An antibody Fv against thioredoxin domain-containing protein 8

The binder covers a largely hydrophobic surface where a helical stretch of the target lies beside several strands, with charged side chains along the rim. The target is thioredoxin domain-containing protein 8, isoform X3, from Diprotodontia, possibly just one domain of it. All structures and outcomes here are computational predictions rather than measurements.

Target sequence: MQSIKNMREFENFLKNAGSKLVVVDFSAKWCGPCKRIGPVVHEMAMRYENVVFANVDVDVAAEVACSCQVKAMPTFQMYKESRKVNEYIEWEQPGGY

Starting Fv: VH: EVQLLESGGGLVQPGGSLRLSCAASGFTFSVSFMSWVRQAPGKGLELVSDIFTLGGLSATYYSDSVKDRFTISRDDSKNTLYLQMNSLRAEDTAVYYCTVMNNFAFGYWGQGTLVTVSS VL: DIQLTQSPSSLSASVGDRVTITCRASQSLSDGDDILFHWYQQKPGKAPKLLIYRVSNLESGVPSRFSGSGSGTDFTLTISSLQPEDFATYYCQHLYGFLVTFGGGTKVEIK

The predicted pose of the binder on its target:
């Protein structure tokens, strides 16, 4: 799973995926729930070889999290051809990133 | 409002098969973490199977007691979760609950459906 | 795999009593503030109901007489003043990835 550190890396990652589905995991180092879901995400990444997975640490890449309107963690967003096609939010916090 | 409704329980002979359904509403079904949890008469709660779903992608888990006999699946067009139960045994007799995760806890449960495996 | 042992398996109490139920994990669950450890209430013939999530957070609509605490291997559910509607079976539960583990339950009965 590739770590995305800024908007340029994020945009390039989406472009380089071509026609593949992209799953983006928005997390933070102090997000216990994010760490606990890790084995599930790992299993999914191994099962779907034609799907690309990335991680965005919202504290490292705040501009990416803000641009993607991430308001809670963990958040999963699915992209196809550089467009968001779905979103999962397991935990909700006041205020966005 | 989240609603879960199980169906398909009944009486079945050992070695038989049964399919449980869970009709779901009030949340985004195609992006969810759902489970089947069972309870034998007078006993505690036991995980049967999990499914985590991200818009067409799924990851599944089975407890050792049901692995290779039970299959969890879903139909997004019907907002329905399934549990296919094959090679049923007397120890599979239980009320089967469908539940969905919120805040990494099972905040929403169906009413349960009873499966009885008896000669 | 982690196992959860609840004690006592049953207890009898009177309305107004303080009740404490314990749940012990077979290995430490400590990860600071982020332990996915929960408590459920179940009445006969009904589905489980979430009471406490992530050790100590009250689920919406749950009376403040319920509280949870713990870390490491030892977790507790406390009912500060038992009410008639609190006679039920209580389950602890831990989550890690797909691993959903329940305790054996504690039945709280009227004395």
């Amino acid at each position: 799973m590739q770590s995305i550190k800024n908007m340029r890396e994020f945009e390039n990652f989406l472009k380089n995926a071509g026609s593949k589905l992209v799953v983006v995991d928005f997390s933070a180092k102090w997000c216990g729930p994010c760490k606990r879901i890790g084995p599930v995400v790992h299993e999914m990444a191994m099962r779907y070889e034609n799907v690309v997975f990335a991680n965005v640490d919202v504290d490292v890449a705040a501009e990416v999290a803000c641009s993607c309107q991430v308001k809670a963690m963990p958040t999963f967003q699915m992209y196809k051809e550089s467009r968001k096609v779905n979103e999962y939010i397991e935990w909700e916090q006041p205020g966005g990133y | 409002e989240v609603q879960l409704l199980e169906s398909g329980g009944g009486l079945v002979q050992p070695g038989g098969s049964l399919r449980l359904s869970c009709a779901a509403s009030g949340f985004t079904f195609s992006v969810s973490f759902m489970s089947w949890v069972r309870q034998a008469p007078g006993k505690g709660l036991e995980l049967v199977s999990d499914i985590f779903t991200l818009g067409g992608l799924s990851a599944t888990y089975y407890s050792d007691s049901v692995k290779d006999r039970f299959t969890i699946s879903r139909d997004d067009s019907k907002n329905t979760l399934y549990l296919q139960m094959n090679s049923l045994r007397a120890e599979d007799t239980a009320v089967y609950y469908c539940t969905v995760m919120n805040n990494f806890a099972f905040g929403y449960w169906g009413q349960g459906t009873l499966v009885t495996v008896s000669s | 795999d982690i196992q959860l042992t609840q004690s006592p398996s049953s207890l009898s109490a009177s309305v107004g009593d303080r009740v404490t139920i314990t749940c012990r994990a077979s290995q430490s669950l400590s990860d600071g503030d982020d332990i996915l450890f929960h408590w459920y209430q179940q009445k006969p013939g009904k589905a489980p109901k979430l009471l406490i999530y992530r050790v100590s957070n009250l689920e919406s609509g749950v009376p403040s007489r319920f509280s949870g605490s713990g870390s490491g291997t030892d977790f507790t559910l406390t009912i500060s003043s038992l009410q008639p509607e609190d006679f039920a079976t209580y389950y602890c539960q831990h989550l890690y990835g797909f691993l959903v583990t329940f305790g054996g339950g504690t039945k709280v009965e009227i004395k």

Numbering runs sequentially along each chain, with no antibody scheme applied. Binder residues carry VH or VL; the rest belong to the target.

In the starting model, VH F52, VH L54 and VH L57 of CDR-H2 together cover helix residues V40 and M44, strand residues L21, V51, F76, M78 and Y88, and loop residue Y48. CDR-H3 reaches P33, I37 and E90, while the light chain gathers around R36. This is the initial working design, and each candidate is compared with the working design of the moment.

VL Y96R is predicted to be unfavorable for binding. The CDR-L3 tyrosine lies against R36 and P39, and with arginine there the complex cannot be placed reliably. Losing the ring and putting a positive charge beside R36 could both contribute.

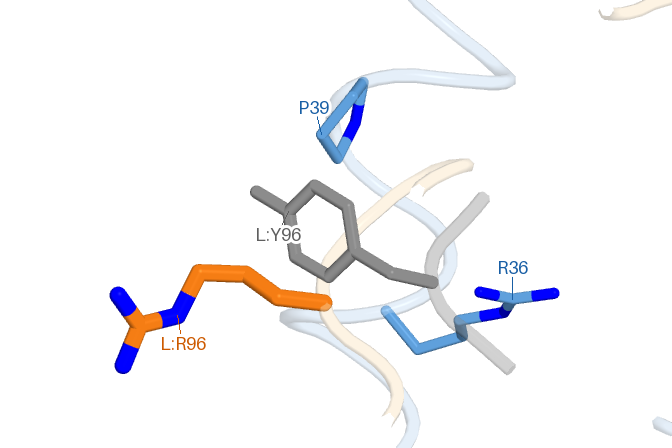
VL Y96R near R36 and P39, with the old side chain gray, the new one orange and target residues blue. Here and below, any dashes link polar atoms that lie close in one sampled model; the description keeps to bonds found in a majority of the models.

For VH L57Y, the prediction is much worse binding. This CDR-H2 leucine nestles among L21, M44, Y48 and V51, and the variant has no dependable binding geometry. Tyrosine is probably too long, or too polar at its tip, for that hydrophobic recess.

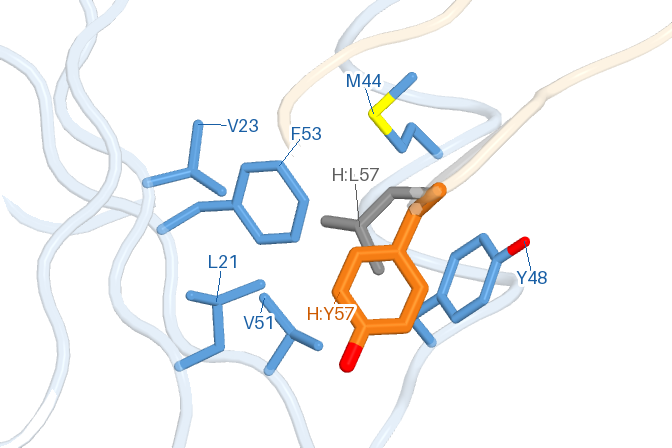
VH L57Y laid onto the earlier pose, with L21, V23, M44, Y48, V51 and F53.

VH A59P gives a far weaker predicted binder. The alanine touches M44, next to the backbone hydrogen bond from VH S58 to Y48. No convincing complex emerges with proline, which removes an amide hydrogen and may distort this part of CDR-H2.

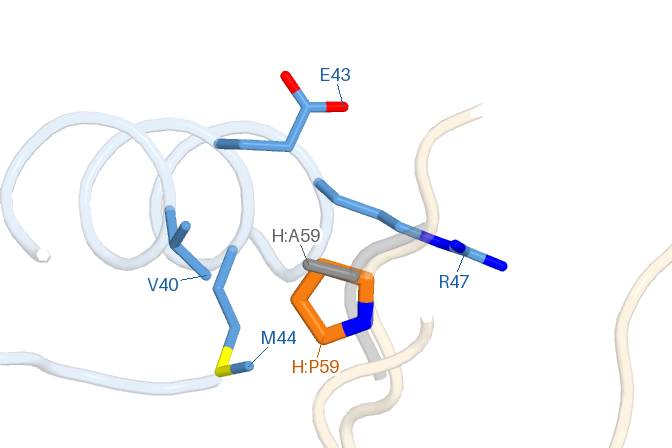
VH A59P laid onto the earlier pose, with V40, E43, M44 and R47.

The VL D31L variant is computed to be strongly detrimental. The CDR-L1 aspartate forms a salt bridge with R36, which leucine cannot do despite its similar shape. The variant's placement is uncertain, but the missing charge is a natural suspect.

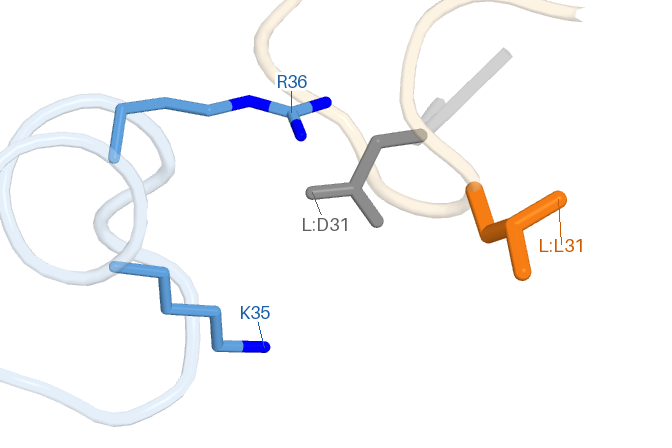
VL D31L laid onto the earlier pose, with K35 and R36.

VH F104Y is expected to leave the Fv less able to bind. In CDR-H3, the phenylalanine contacts P33, I37, P74 and E90, and its backbone hydrogen-bonds to E90. The tyrosine version settles into no trustworthy position, perhaps because its hydroxyl is awkward to bury among mostly nonpolar neighbors.

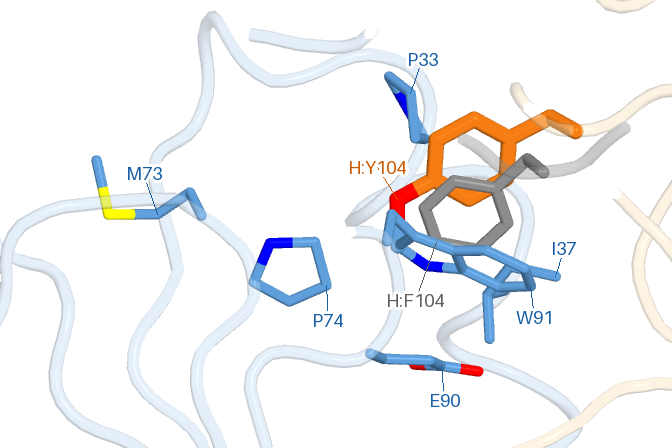
VH F104Y with P33, I37, M73, P74, E90 and W91.

Against this target, VL L36H is modelled as unfavorable. The CDR-L1 leucine rests on R36, whose long side chain offers a nonpolar flank as well as a charge. Histidine leaves the docking unresolved and presumably makes a poorer partner for that flank.

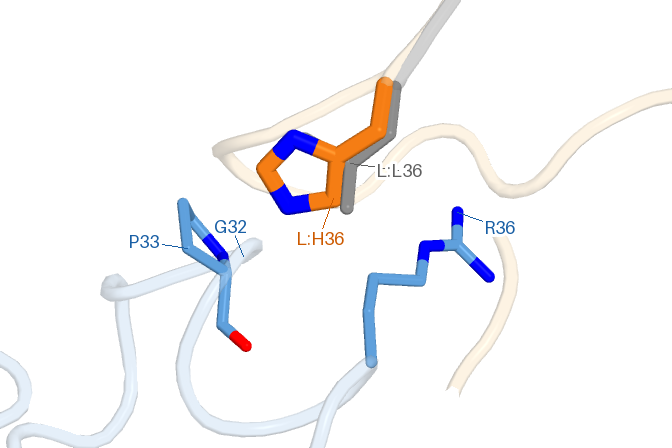
VL L36H laid onto the earlier pose, with G32, P33 and R36.

With VL D31H, predicted binding is worse, and again there is no reliable complex to inspect. Histidine is polar but not negatively charged, so polarity alone seems no substitute for the salt bridge to R36.

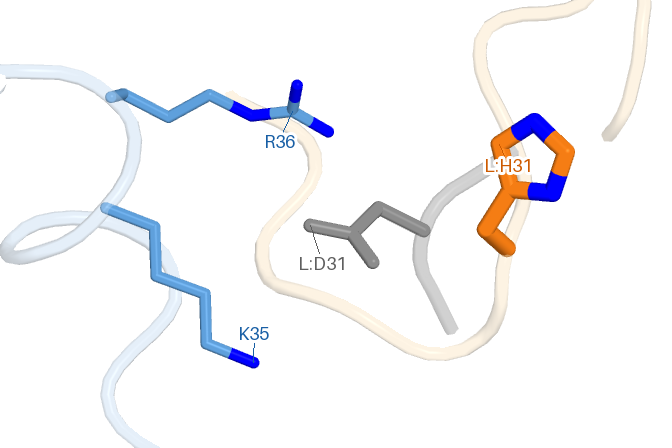
VL D31H laid onto the earlier pose, with K35 and R36.

VL R54I yields a much poorer predicted binder. This CDR-L2 arginine only grazes P33 and W91, and the isoleucine variant cannot be positioned with confidence. Such light contact does not explain so large a loss.

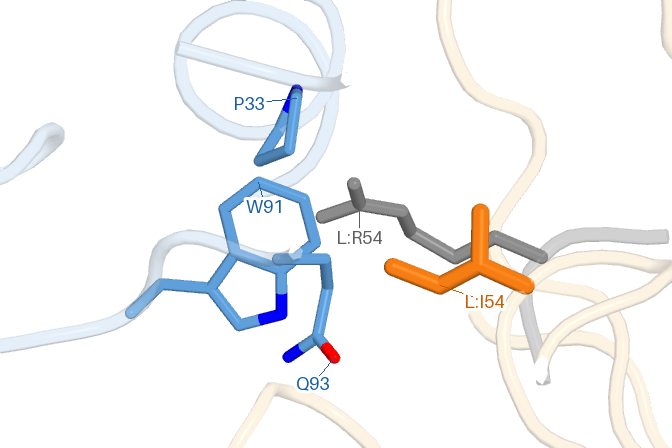
VL R54I with P33, W91 and Q93.

The model judges VH G56P beneficial. The CDR-H2 glycine scarcely reaches Y48, whereas proline packs against L21, although VH A59 loses touch with M44. The ring adds nonpolar surface beside the hydrophobic patch and may also steady the loop. The change joins the working design.

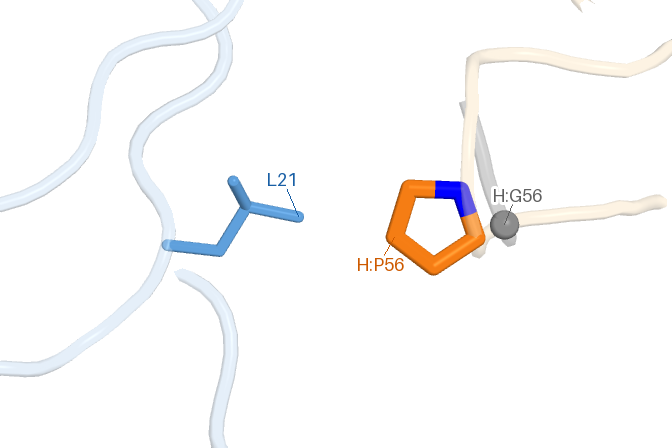
VH G56P with L21.

VL G32Q is predicted to make the Fv less able to bind. The CDR-L1 glycine has no lasting target contact, while glutamine lies against R36 and hydrogen-bonds to it. Meanwhile the backbone of VL L29 loses its hydrogen bond to R36, so the new interaction may merely displace an existing one.

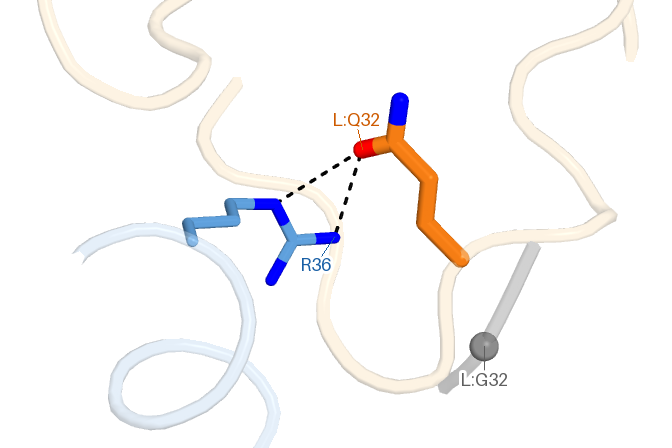
VL G32Q with R36.

VL G32D has essentially no predicted effect and is not kept. Aspartate makes a salt bridge with R36, and VH F104 gains W91, but the VL L29 hydrogen bond again disappears, as does the contact of VH F33 with I37. A charged pair may repay the cost of replacing this glycine better than glutamine does, though only enough to break even.

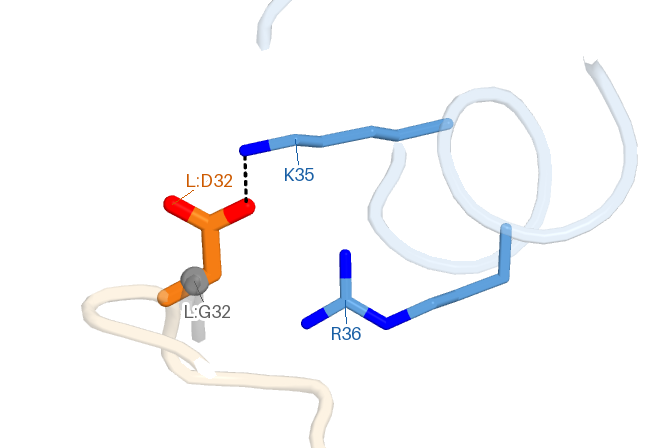
VL G32D with K35 and R36.

For VL D31A, the computed call is worse binding. Alanine gives up the salt bridge to R36, makes no persistent contact of its own, and the Fv shifts on the target. Leucine, histidine and alanine differ widely in size and polarity, which points to the lost carboxylate as their common problem.

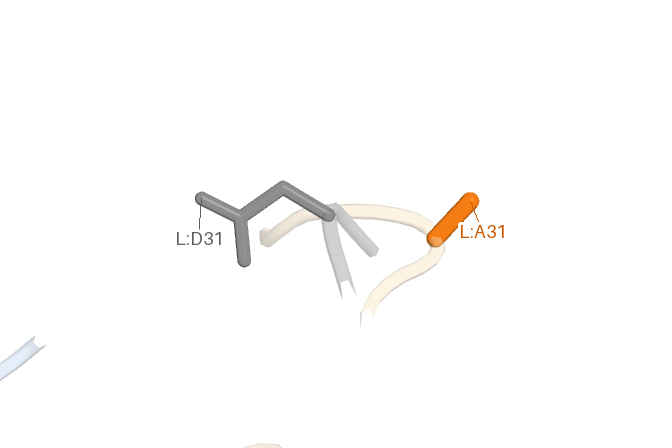
VL D31A, with the old binder laid onto the new pose and no target residue close enough to draw.

VH V31I makes a better predicted binder. The CDR-H1 valine touches Y88, while isoleucine, one carbon larger, reaches F76, Y88 and W91. The Fv repositions: VH L57 gains M78, VH A59 regains M44 and VH T60 hydrogen-bonds to R47. It gives up the contacts of VH F33 with I37 and VH F104 with P74, along with the VL L29 hydrogen bond. Fuller packing against the aromatic cluster plausibly outweighs these losses, and the change is carried forward.

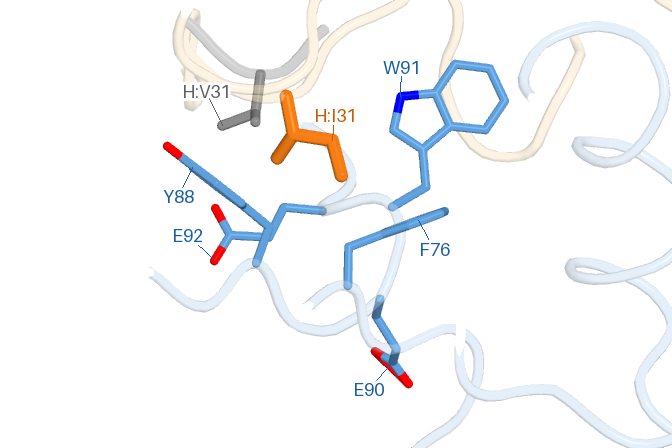
VH V31I, with the old binder laid onto the new pose, near F76, Y88, E90, W91 and E92.

The VH T28R variant is modelled as detrimental. The CDR-H1 threonine has no regular partner, and arginine reaches the backbone of E87 with a hydrogen bond. The Fv moves, gaining contacts from VH F33 to I37, VL D34 to P33 and VL Y96 to R36, but losing those from VH F52 to I37 and VH F104 to R36, and the VH T60 bond to R47. The peripheral bond apparently does not pay for the rearrangement.

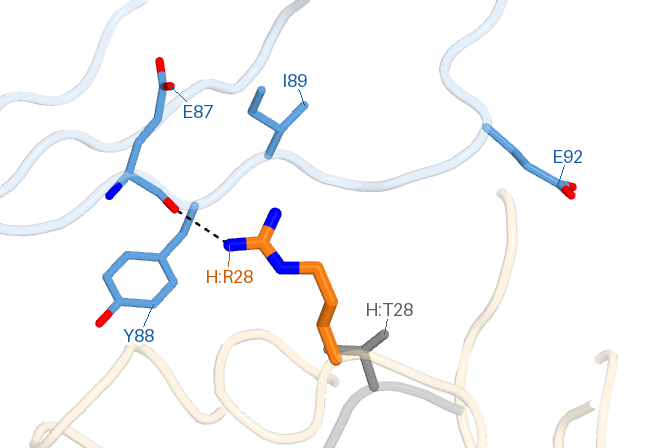
VH T28R with E87, Y88, I89 and E92.

VH N103P is expected to leave the Fv far better able to bind. In the working design this CDR-H3 asparagine only brushes R36 and Q93. Proline packs against P33 and W91, and its backbone hydrogen-bonds to R36. VH V2 and VH F27 also close on W91, and VH I31 adds I89, while VH F104 leaves R36 and I37 and VH T60 loses its bond to R47. Proline rings sit well against aromatic faces, and a stiffer loop may help enclose the tryptophan. The change is retained.

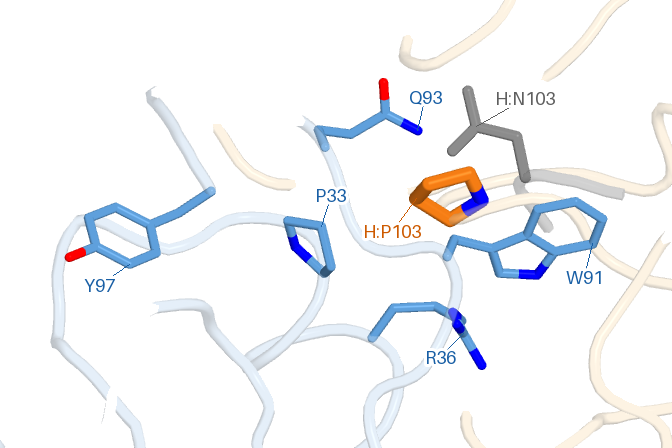
VH N103P with P33, R36, W91, Q93 and Y97.

The best design overall is VH V31I/G56P/N103P with the original VL. Its predicted binding is far better than the start's, and its interface is modelled confidently.

Final Fv: VH: EVQLLESGGGLVQPGGSLRLSCAASGFTFSISFMSWVRQAPGKGLELVSDIFTLGPLSATYYSDSVKDRFTISRDDSKNTLYLQMNSLRAEDTAVYYCTVMNPFAFGYWGQGTLVTVSS VL: DIQLTQSPSSLSASVGDRVTITCRASQSLSDGDDILFHWYQQKPGKAPKLLIYRVSNLESGVPSRFSGSGSGTDFTLTISSLQPEDFATYYCQHLYGFLVTFGGGTKVEIK

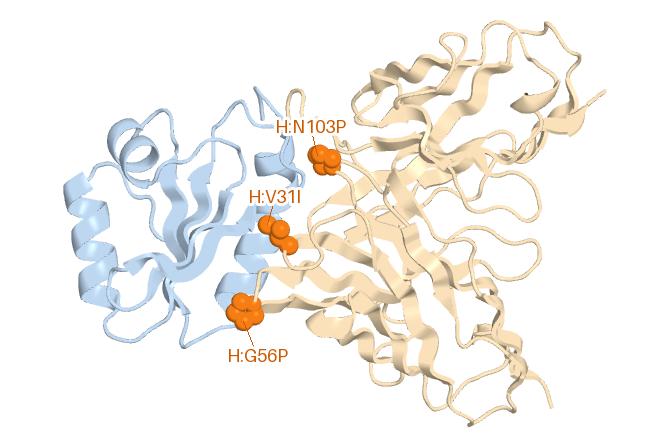
The final complex, with the target pale blue, the binder pale orange and side chains that differ from the start as orange spheres.

The predictions favor a binder that covers this surface with closely fitted nonpolar side chains. In the final model, VH F52, VH L54, VH P56 and VH L57 spread over the patch containing V40, M44, F76 and M78, with backbone hydrogen bonds to Y48 and R47 at its edge. VH 31 suits isoleucine against F76, Y88 and I89. VH 103 suits proline against P33 and W91, with VH V2, VH F27 and VH Y108 also surrounding that tryptophan. On the light chain, the predictions favor leucine at VL 36 against R36, tyrosine at VL 96 over P39, and an acidic CDR-L1 near K35 and R36. That includes aspartate at VL 31, although the final model's salt bridge runs from VL D34 to K35.

They disfavor tyrosine at VH 57 or VH 104, proline at VH 59, a positive charge at VL 96, and replacing VL R54 with isoleucine. New polar contacts at the rim, from VL 32 or VH 28, bring no predicted gain. The modelled improvements all come from compact nonpolar side chains at positions that had been making only light contact.